The target is a molybdopterin-dependent oxidoreductase from Burkholderia, possibly just one domain of it, and the binder is a 63-residue minibinder.

Target sequence: MKSAFVVMAMWSMAWCNSGYCYNLTISGDISNFTDPEAKEYVFTEADLMRLPVRTIRTSTAWTPVSLFEGVSVLDILKKVGGKGKYITAYTLDDYYGDIPISDFEKYGAILAYKMNGKYLSIENFGPFFIVYPRDTGGGELSGPLYSTRFIWQIYKIIVK

Starting binder: MEIYFIKQPDGKYLVVLEDVTPKELQKVKSKFKDLFESGEVKIFPRGDMYIISMDEEYLSIFQ

Backbone model:
């Protein structure tokens, strides 16, 4: 049963891989919940790792060419039963941005949790970073509109 | 300085400032001083650019 280590519940941050044990909370227009009272679906790190891995090799306005690894937001939406037209991504620095769900279909943008083989830390775009394939996306992905959609330090997504 | 206005679905605007000199940034901060202090307008540094979140009624401050 190994529940002896459940005493670590309040210590989970200290036992995660160098503090990289972040949940992602999904709410809004969804039909599946891990917490029905709060109407939320919470992905643990392990839950996210069970989704198919997607990669994008690209530069961003803030990084040189890097290999980003993560999950498709479409796979998240499928898991939570998301029915909306866009998402709002909320970040640790209070920035938030709206992204039409069609962007994930059209461009294959990902919710990244790794860059160049390393998990994203909070001080380096983590825990989650929405990344578009900027270098192959025909120029528009370098423009000001899409610059507002490369959103880092995400901890919560609301489906709208 | 280049200024772009991006309307969000909720009716708020993201105002993107690119190629901003420190003097130009100080002017923007001065023009919005009270609104930054109240939290009605927020500014987010994003590397070489700044994103300012505000309601439509405050856009006229840029002219």
């Amino acid at each position: 049963m190994k529940s002896a280590f459940v005493v670590m519940a309040m210590w989970s941050m200290a036992w995660c891989n160098s503090g990289y044990c972040y949940n992602l909370t999904i709410s809004g227009d969804i039909s599946n919940f891990t917490d029905p009272e709060a109407k939320e679906y919470v992905f643990t790190e392990a839950d996210l790792m069970r989704l198919p891995v997607r990669t994008i090799r690209t530069s961003t306005a803030w990084t040189p060419v890097s290999l980003f690894e993560g999950v498709s937001v479409l796979d998240i939406l499928k898991k939570v039963g998301g029915k909306g037209k866009y998402i709002t991504a909320y970040t640790l620095d209070d920035y938030y941005g709206d992204i039409p769900i069609s962007d994930f279909e059209k461009y294959g943008a990902i919710l990244a949790y790794k860059m160049n083989g390393k998990y994203l830390s909070i001080e380096n775009f983590g825990p989650f970073f929405i990344v578009y394939p900027r270098d192959t996306g025909g120029g528009e992905l370098s423009g000001p509109l899409y610059s507002t959609r490369f959103i880092w330090q995400i901890y919560k997504i609301i489906v709208k | 300085m280049e200024i772009y206005f991006i309307k969000q679905p909720d009716g708020k605007y993201l105002v993107v400032l690119e190629d901003v000199t420190p003097k130009e940034l100080q002017k923007v901060k001065s023009k919005f001083k009270d609104l930054f202090e109240s939290g009605e307008v927020k500014i987010f540094p994003r590397g070489d650019m700044y994103i300012i979140s505000m309601d439509e009624e405050y856009l006229s401050i840029f002219q």

The site on the target spans a helical patch (P144, L145, S147, T148), strand residues including Y86, D94 to D98 and K160, and loop residues including W62, D93 and W152. Every structure and binding effect here is inferred by computation, not observed.

Q: Binder M49, on strand 4, packs against target S147. Would the M49F variant be predicted to bind less well than the starting design?

A: No, it is predicted to bind better, and M49F is carried forward. F49 keeps S147 and also reaches target W62, so its ring probably supplies useful aromatic packing.

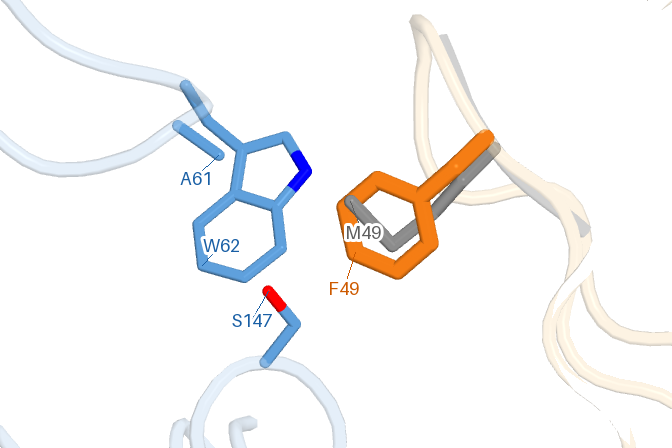
M49F near target A61, W62 and S147, with the old side chain gray, the new one orange and the target's residues blue. Only one of the repeated predictions is pictured each time, with dashes for its possible hydrogen bonds; only those that persist from model to model count as bonds in the text.

Q: Binder R46, on strand 3, packs against target W62 and W152, makes a backbone hydrogen bond to W62 and forms a salt bridge with D93. How does R46Y compare with the best design so far?

A: Its predicted affinity falls far short, and no reliable bound structure emerges. Tyrosine probably cannot reproduce the way arginine's long, flat-tipped cation lies against tryptophans.

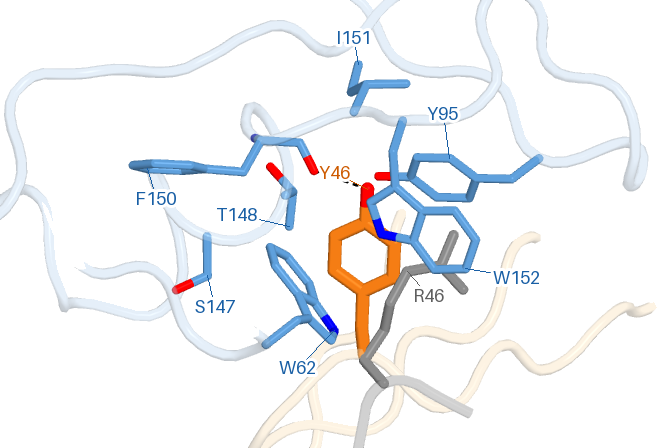
R46Y with target W62, Y95 and W152.

Q: Binder P9, in a loop, rests against target Y86 and D98. What's the verdict on P9I?

A: Unfavorable: predicted binding is much weaker, with no dependable placement. Proline's rigidity may matter in this version of the loop, though no contacts are available to show it.

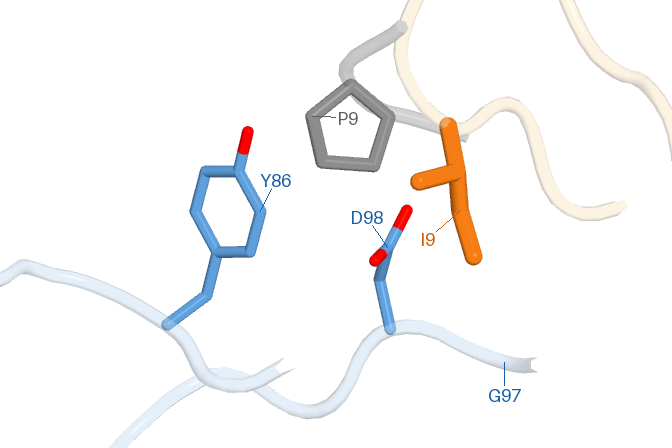
P9I, overlaid on the earlier design's pose, with target Y86, G97 and D98.

Q: Now pair P9I, at the contact with target Y86 and D98, with R46L, at the contact with W62, W152 and D93. Would skipping this variant mean missing a better binder?

A: No, predicted binding drops sharply and the pose is uncertain. Leucine lacks arginine's charge and reach, but P9I alone already does this badly, so R46L cannot be judged separately.

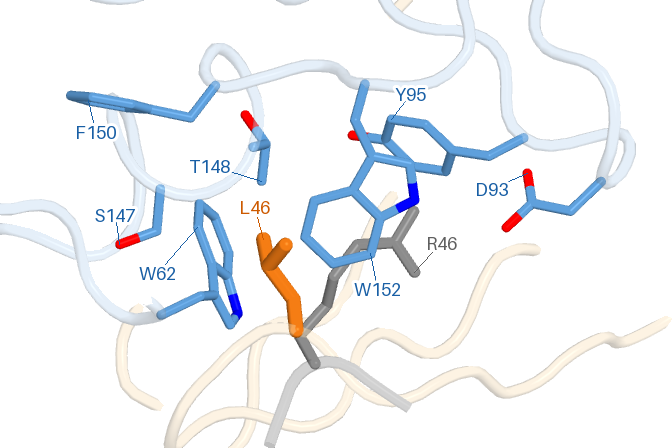
R46L, overlaid on the earlier design's pose, with target W62, D93 and W152.

Q: Binder I6 (strand 1) touches target L145, L14 (strand 2) touches Y95 and T148, and F44 (strand 3) touches D94 and Y95. Would I6K, L14Q and F44D together weaken predicted binding?

A: Yes, greatly, leaving no trustworthy pose. Three nonpolar contacts turn polar, and D44 would bring a negative charge near target D94. Any of these could contribute.

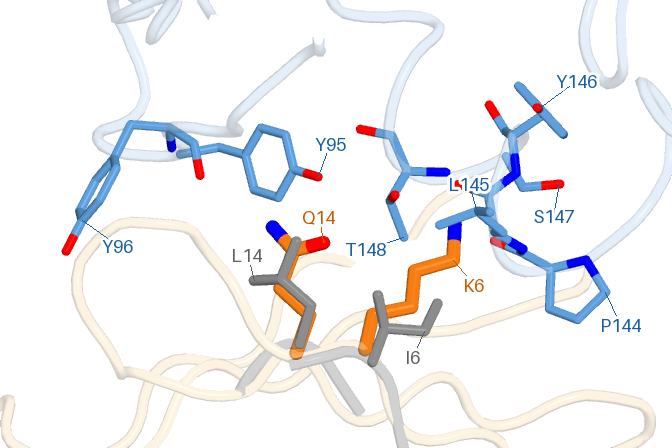
L14Q and I6K, overlaid on the earlier design's pose, with target Y95, L145 and T148.

Q: Binder I51, on strand 4, packs against target Y95 and T148, while R46 engages W62, W152 and D93. How does R46K with I51M compare with the best design so far?

A: It is predicted to bind far more weakly, with no clear docking position. Lysine keeps the charge, so either charge alone is insufficient, or flexible methionine fits poorly, or both.

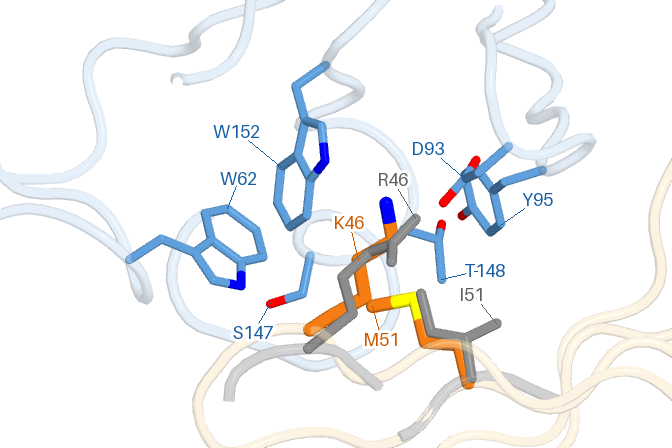
R46K and I51M with target W62, D93, Y95 and T148.

Q: On strand 1, binder Y4 and I6 lie against target P144 and L145 respectively, and E18 on strand 2 grazes P144. What's the verdict on Y4L, I6M and E18N?

A: Strongly unfavorable in the prediction, with the complex left ill defined. Aromatic rings stack well on proline, so losing Y4 may hurt, but the mutations are not separated.

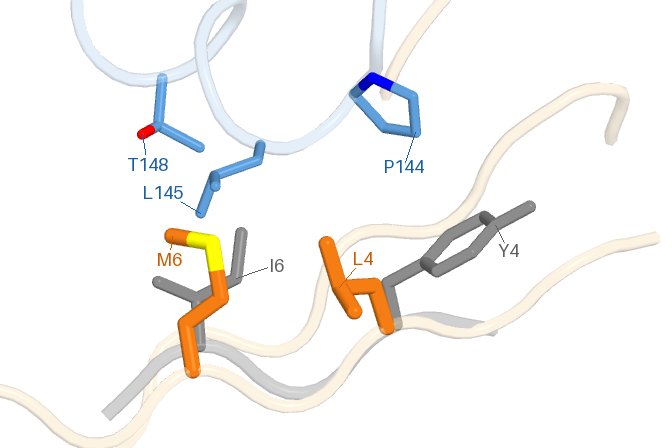
I6M and Y4L with target P144, L145 and T148.

Q: Binder loop residue D10 sits near the like-charged target D98, K42 on strand 3 forms a salt bridge with D94, and I51 contacts Y95 and T148. Would passing over D10Y, K42Q and I51L cost us a better binder?

A: No, predicted binding declines steeply and no convincing pose remains. Any relief of repulsion may be outweighed by the lost salt bridge or the altered branching at binder position 51.

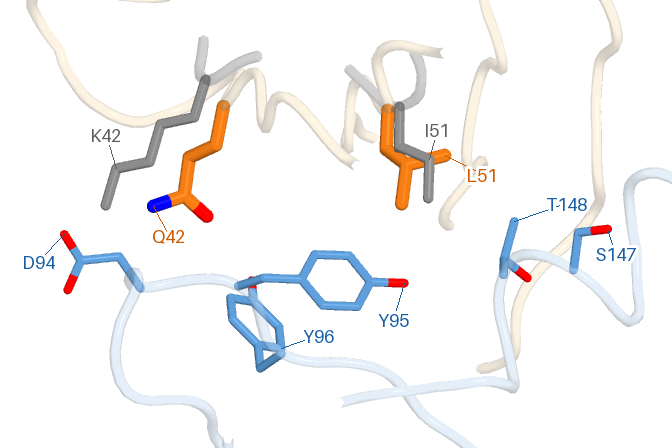
I51L and K42Q with target D94, Y95 and T148.

Q: Binder Y4 covers target P144, and I51 meets Y95 and T148. Would Y4K with I51Y be expected to bind less well than the best design so far?

A: Yes, far less well, and its placement is unreliable. Lysine gives up a ring against proline, while tyrosine may be too bulky for isoleucine's space.

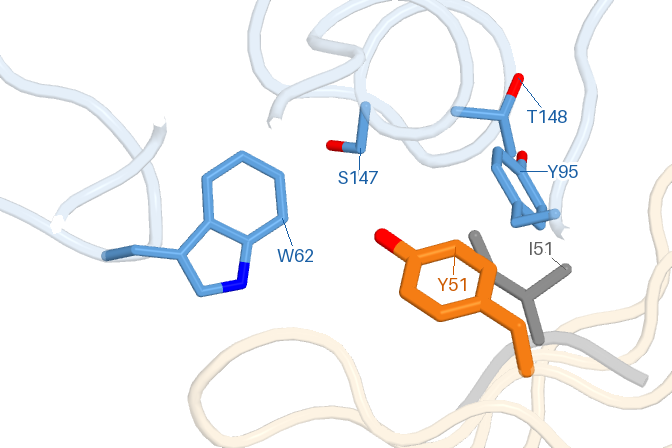
I51Y with target W62, Y95, S147 and T148.

Q: Binder I6 contacts target L145, D10 lies near D98, and L14 contacts Y95 and T148. How does the variant with I6V, D10M and L14Q compare?

A: It falls well short in predicted affinity, without a credible pose. Both variants containing L14Q fare badly, which suggests a need for nonpolar packing there, although both also change I6.

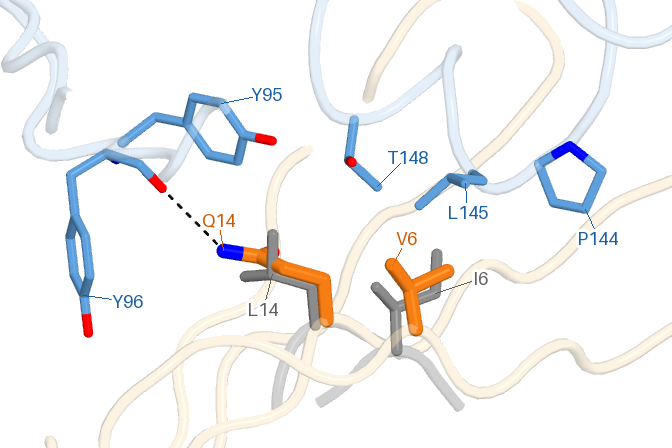
L14Q and I6V with target Y95, L145 and T148.

Q: Again binder Y4 lies on target P144, and D10 is close to D98. What's the verdict on Y4R with D10E?

A: Unfavorable: predicted binding is weaker. R4 still packs against P144, and E10 only brushes target Y86 and K160. Arginine may cover proline less well than tyrosine does, but the contacts do not settle the cause.

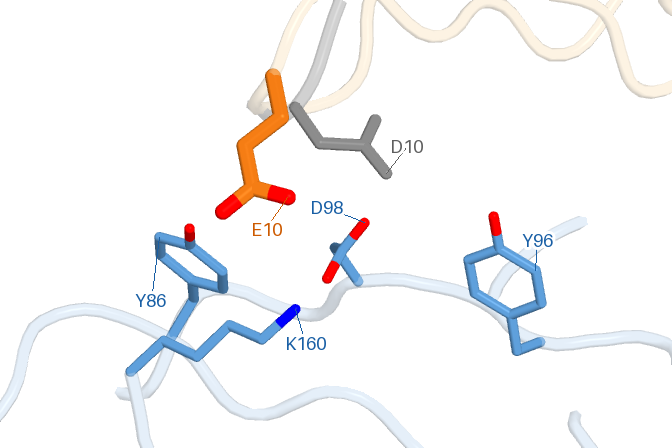
D10E with target Y86, Y96, D98 and K160.

Q: Binder K12, on strand 2, packs against target Y96, while F5 (strand 1) and S53 (strand 4) make no lasting contact. Would omitting the variant with F5P, K12R and S53N mean missing a better binder?

A: Yes, it is predicted to bind better, and all three mutations are carried forward. R12 hydrogen-bonds to Y96, N53 lightly touches it, and P5 has no steady contact. Polar contact with this tyrosine may help, but no single mutation can take the credit.

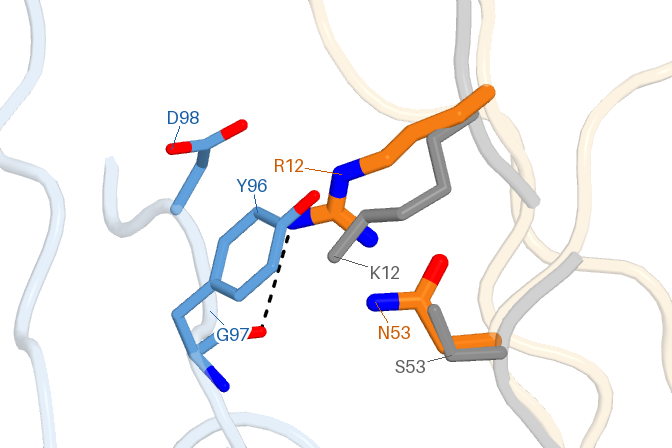
K12R and S53N with target Y96, G97 and D98.

Q: Binder P9 still rests on target Y86 and D98. Would P9D be predicted to bind less well than the best design so far?

A: No, about as well, and it is not kept. D9 trades the packing for a backbone hydrogen bond to D98, while binder D10 loses its close approach to D98 and hydrogen-bonds to Y96. The gains and losses may cancel.

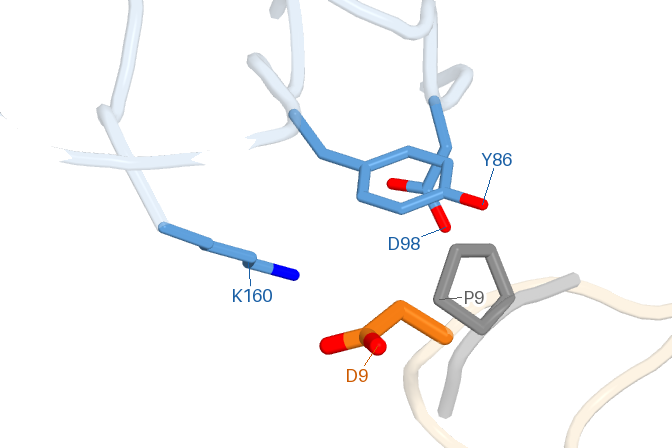
P9D with target Y86, D98 and K160.

Q: Binder R46 continues to engage target W62, W152 and D93. How does R46H compare with the best design so far?

A: It falls far short in predicted affinity. H46 touches both tryptophans and hydrogen-bonds to the backbone of target S147 and F150, but the W62 hydrogen bond and D93 salt bridge disappear. Binder L14 also loses target Y95, and F49 loses W62, suggesting that the shorter residue unsettles the surrounding fit.

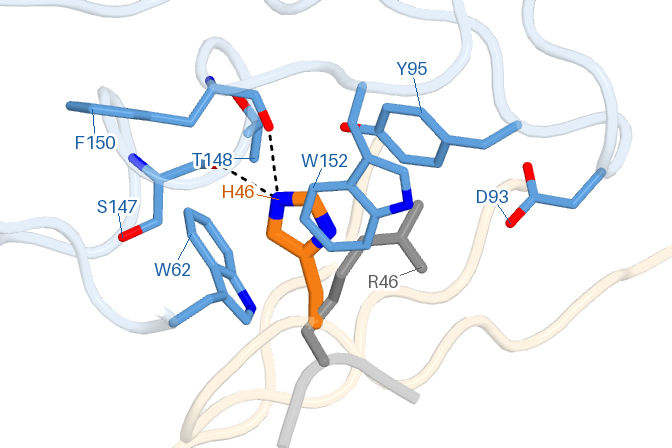
R46H with target W62, D93, S147, F150 and W152.

Q: Binder Q8, on strand 1, hydrogen-bonds to the backbone of target D98, and binder F62, on helix 2, has no steady contact. What's the verdict on Q8L with F62L?

A: Indifferent: predicted binding hardly changes, and neither is kept here. L8 packs against target Y96 and D98, while binder L62 remains uninvolved. Binder D10 exchanges its proximity to D98 for a hydrogen bond to Y96, but R12 loses its bond to Y96 and R46 its salt bridge, perhaps offsetting the gains.

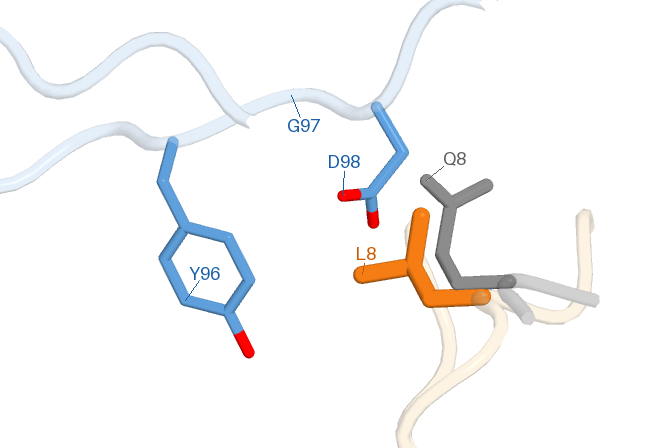
Q8L with target Y96, G97 and D98.

Q: Binder I6 now touches target P144 and L145, E18 grazes P144, and I51 meets Y95 and T148. Would leaving out I6L, E18L and I51R lose us a better binder?

A: No, predicted binding is much poorer, with no well-supported pose. Putting a large cation into a packed position is a plausible cause, though I51R is not isolated.

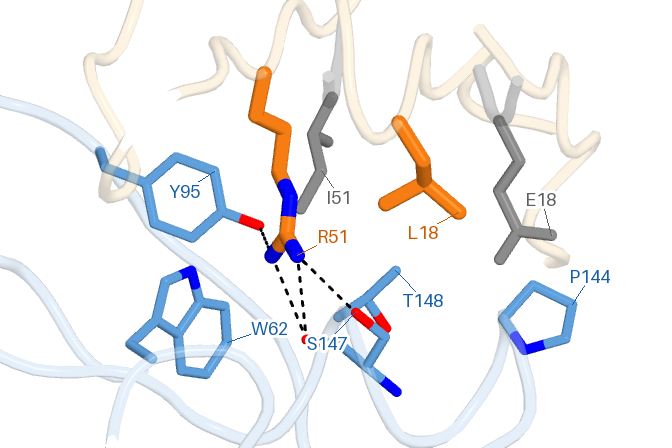
I51R and E18L with target Y95, P144 and T148.

Q: Binder Q8 bonds to the backbone of target D98, and P9 lies against Y86 and D98. Would Q8L with P9I be predicted to bind less well than the best design so far?

A: No, it is predicted to bind better, and both are kept. L8 packs against target Y96 and D98, and I9 against Y86, D98 and K160, with a backbone hydrogen bond to D98. Binder D10 escapes its like-charged neighbor to pack against and hydrogen-bond to Y96, although the R12 hydrogen bond and R46 salt bridge are lost. P9I fared badly earlier, so its value seems to depend on L8, on the intervening F5P, K12R and S53N, or on both.

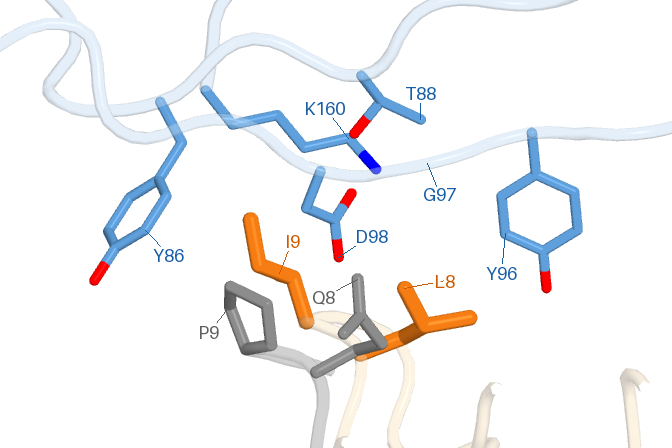
P9I and Q8L with target Y86, Y96, D98 and K160.

This variant is the best overall. It carries F5P, Q8L, P9I, K12R, M49F and S53N, has a confidently modelled interface, and is predicted to bind far better than the start.

Final binder: MEIYPIKLIDGRYLVVLEDVTPKELQKVKSKFKDLFESGEVKIFPRGDFYIINMDEEYLSIFQ

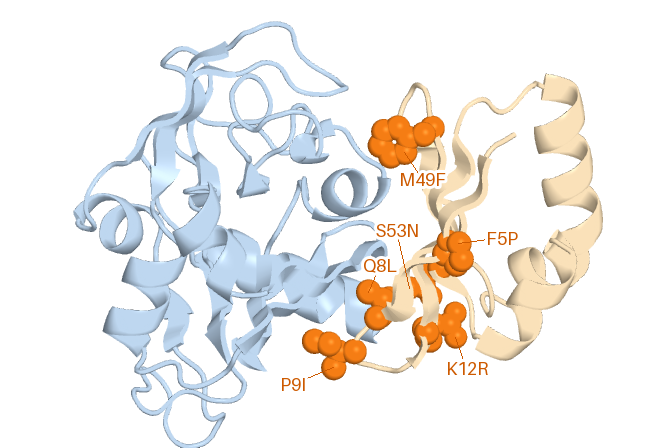
The final complex, with the target pale blue, the binder pale orange and the side chains that differ from the start as orange spheres.

What does this target want? The predictions favor a largely nonpolar binder sheet: Y4, I6 and V16 against target P144 and L145, and L14, F44 and I51 around target Y95. They favor an aromatic ring at binder position 49 and arginine at 46, both beside target W62. Since the final design lacks the D93 salt bridge, arginine's shape and reach probably matter as well as its charge.

At the edges, they favor binder K42 paired with target D94, polar D10 and N53 hydrogen-bonding to target Y96, and aliphatic residues at binder positions 8 and 9, taken together in the final setting. They disfavor replacing R46, using P9I without its later companions, and putting charged, polar or differently shaped side chains into the sheet's packed positions, though that last lesson rests on combined mutations.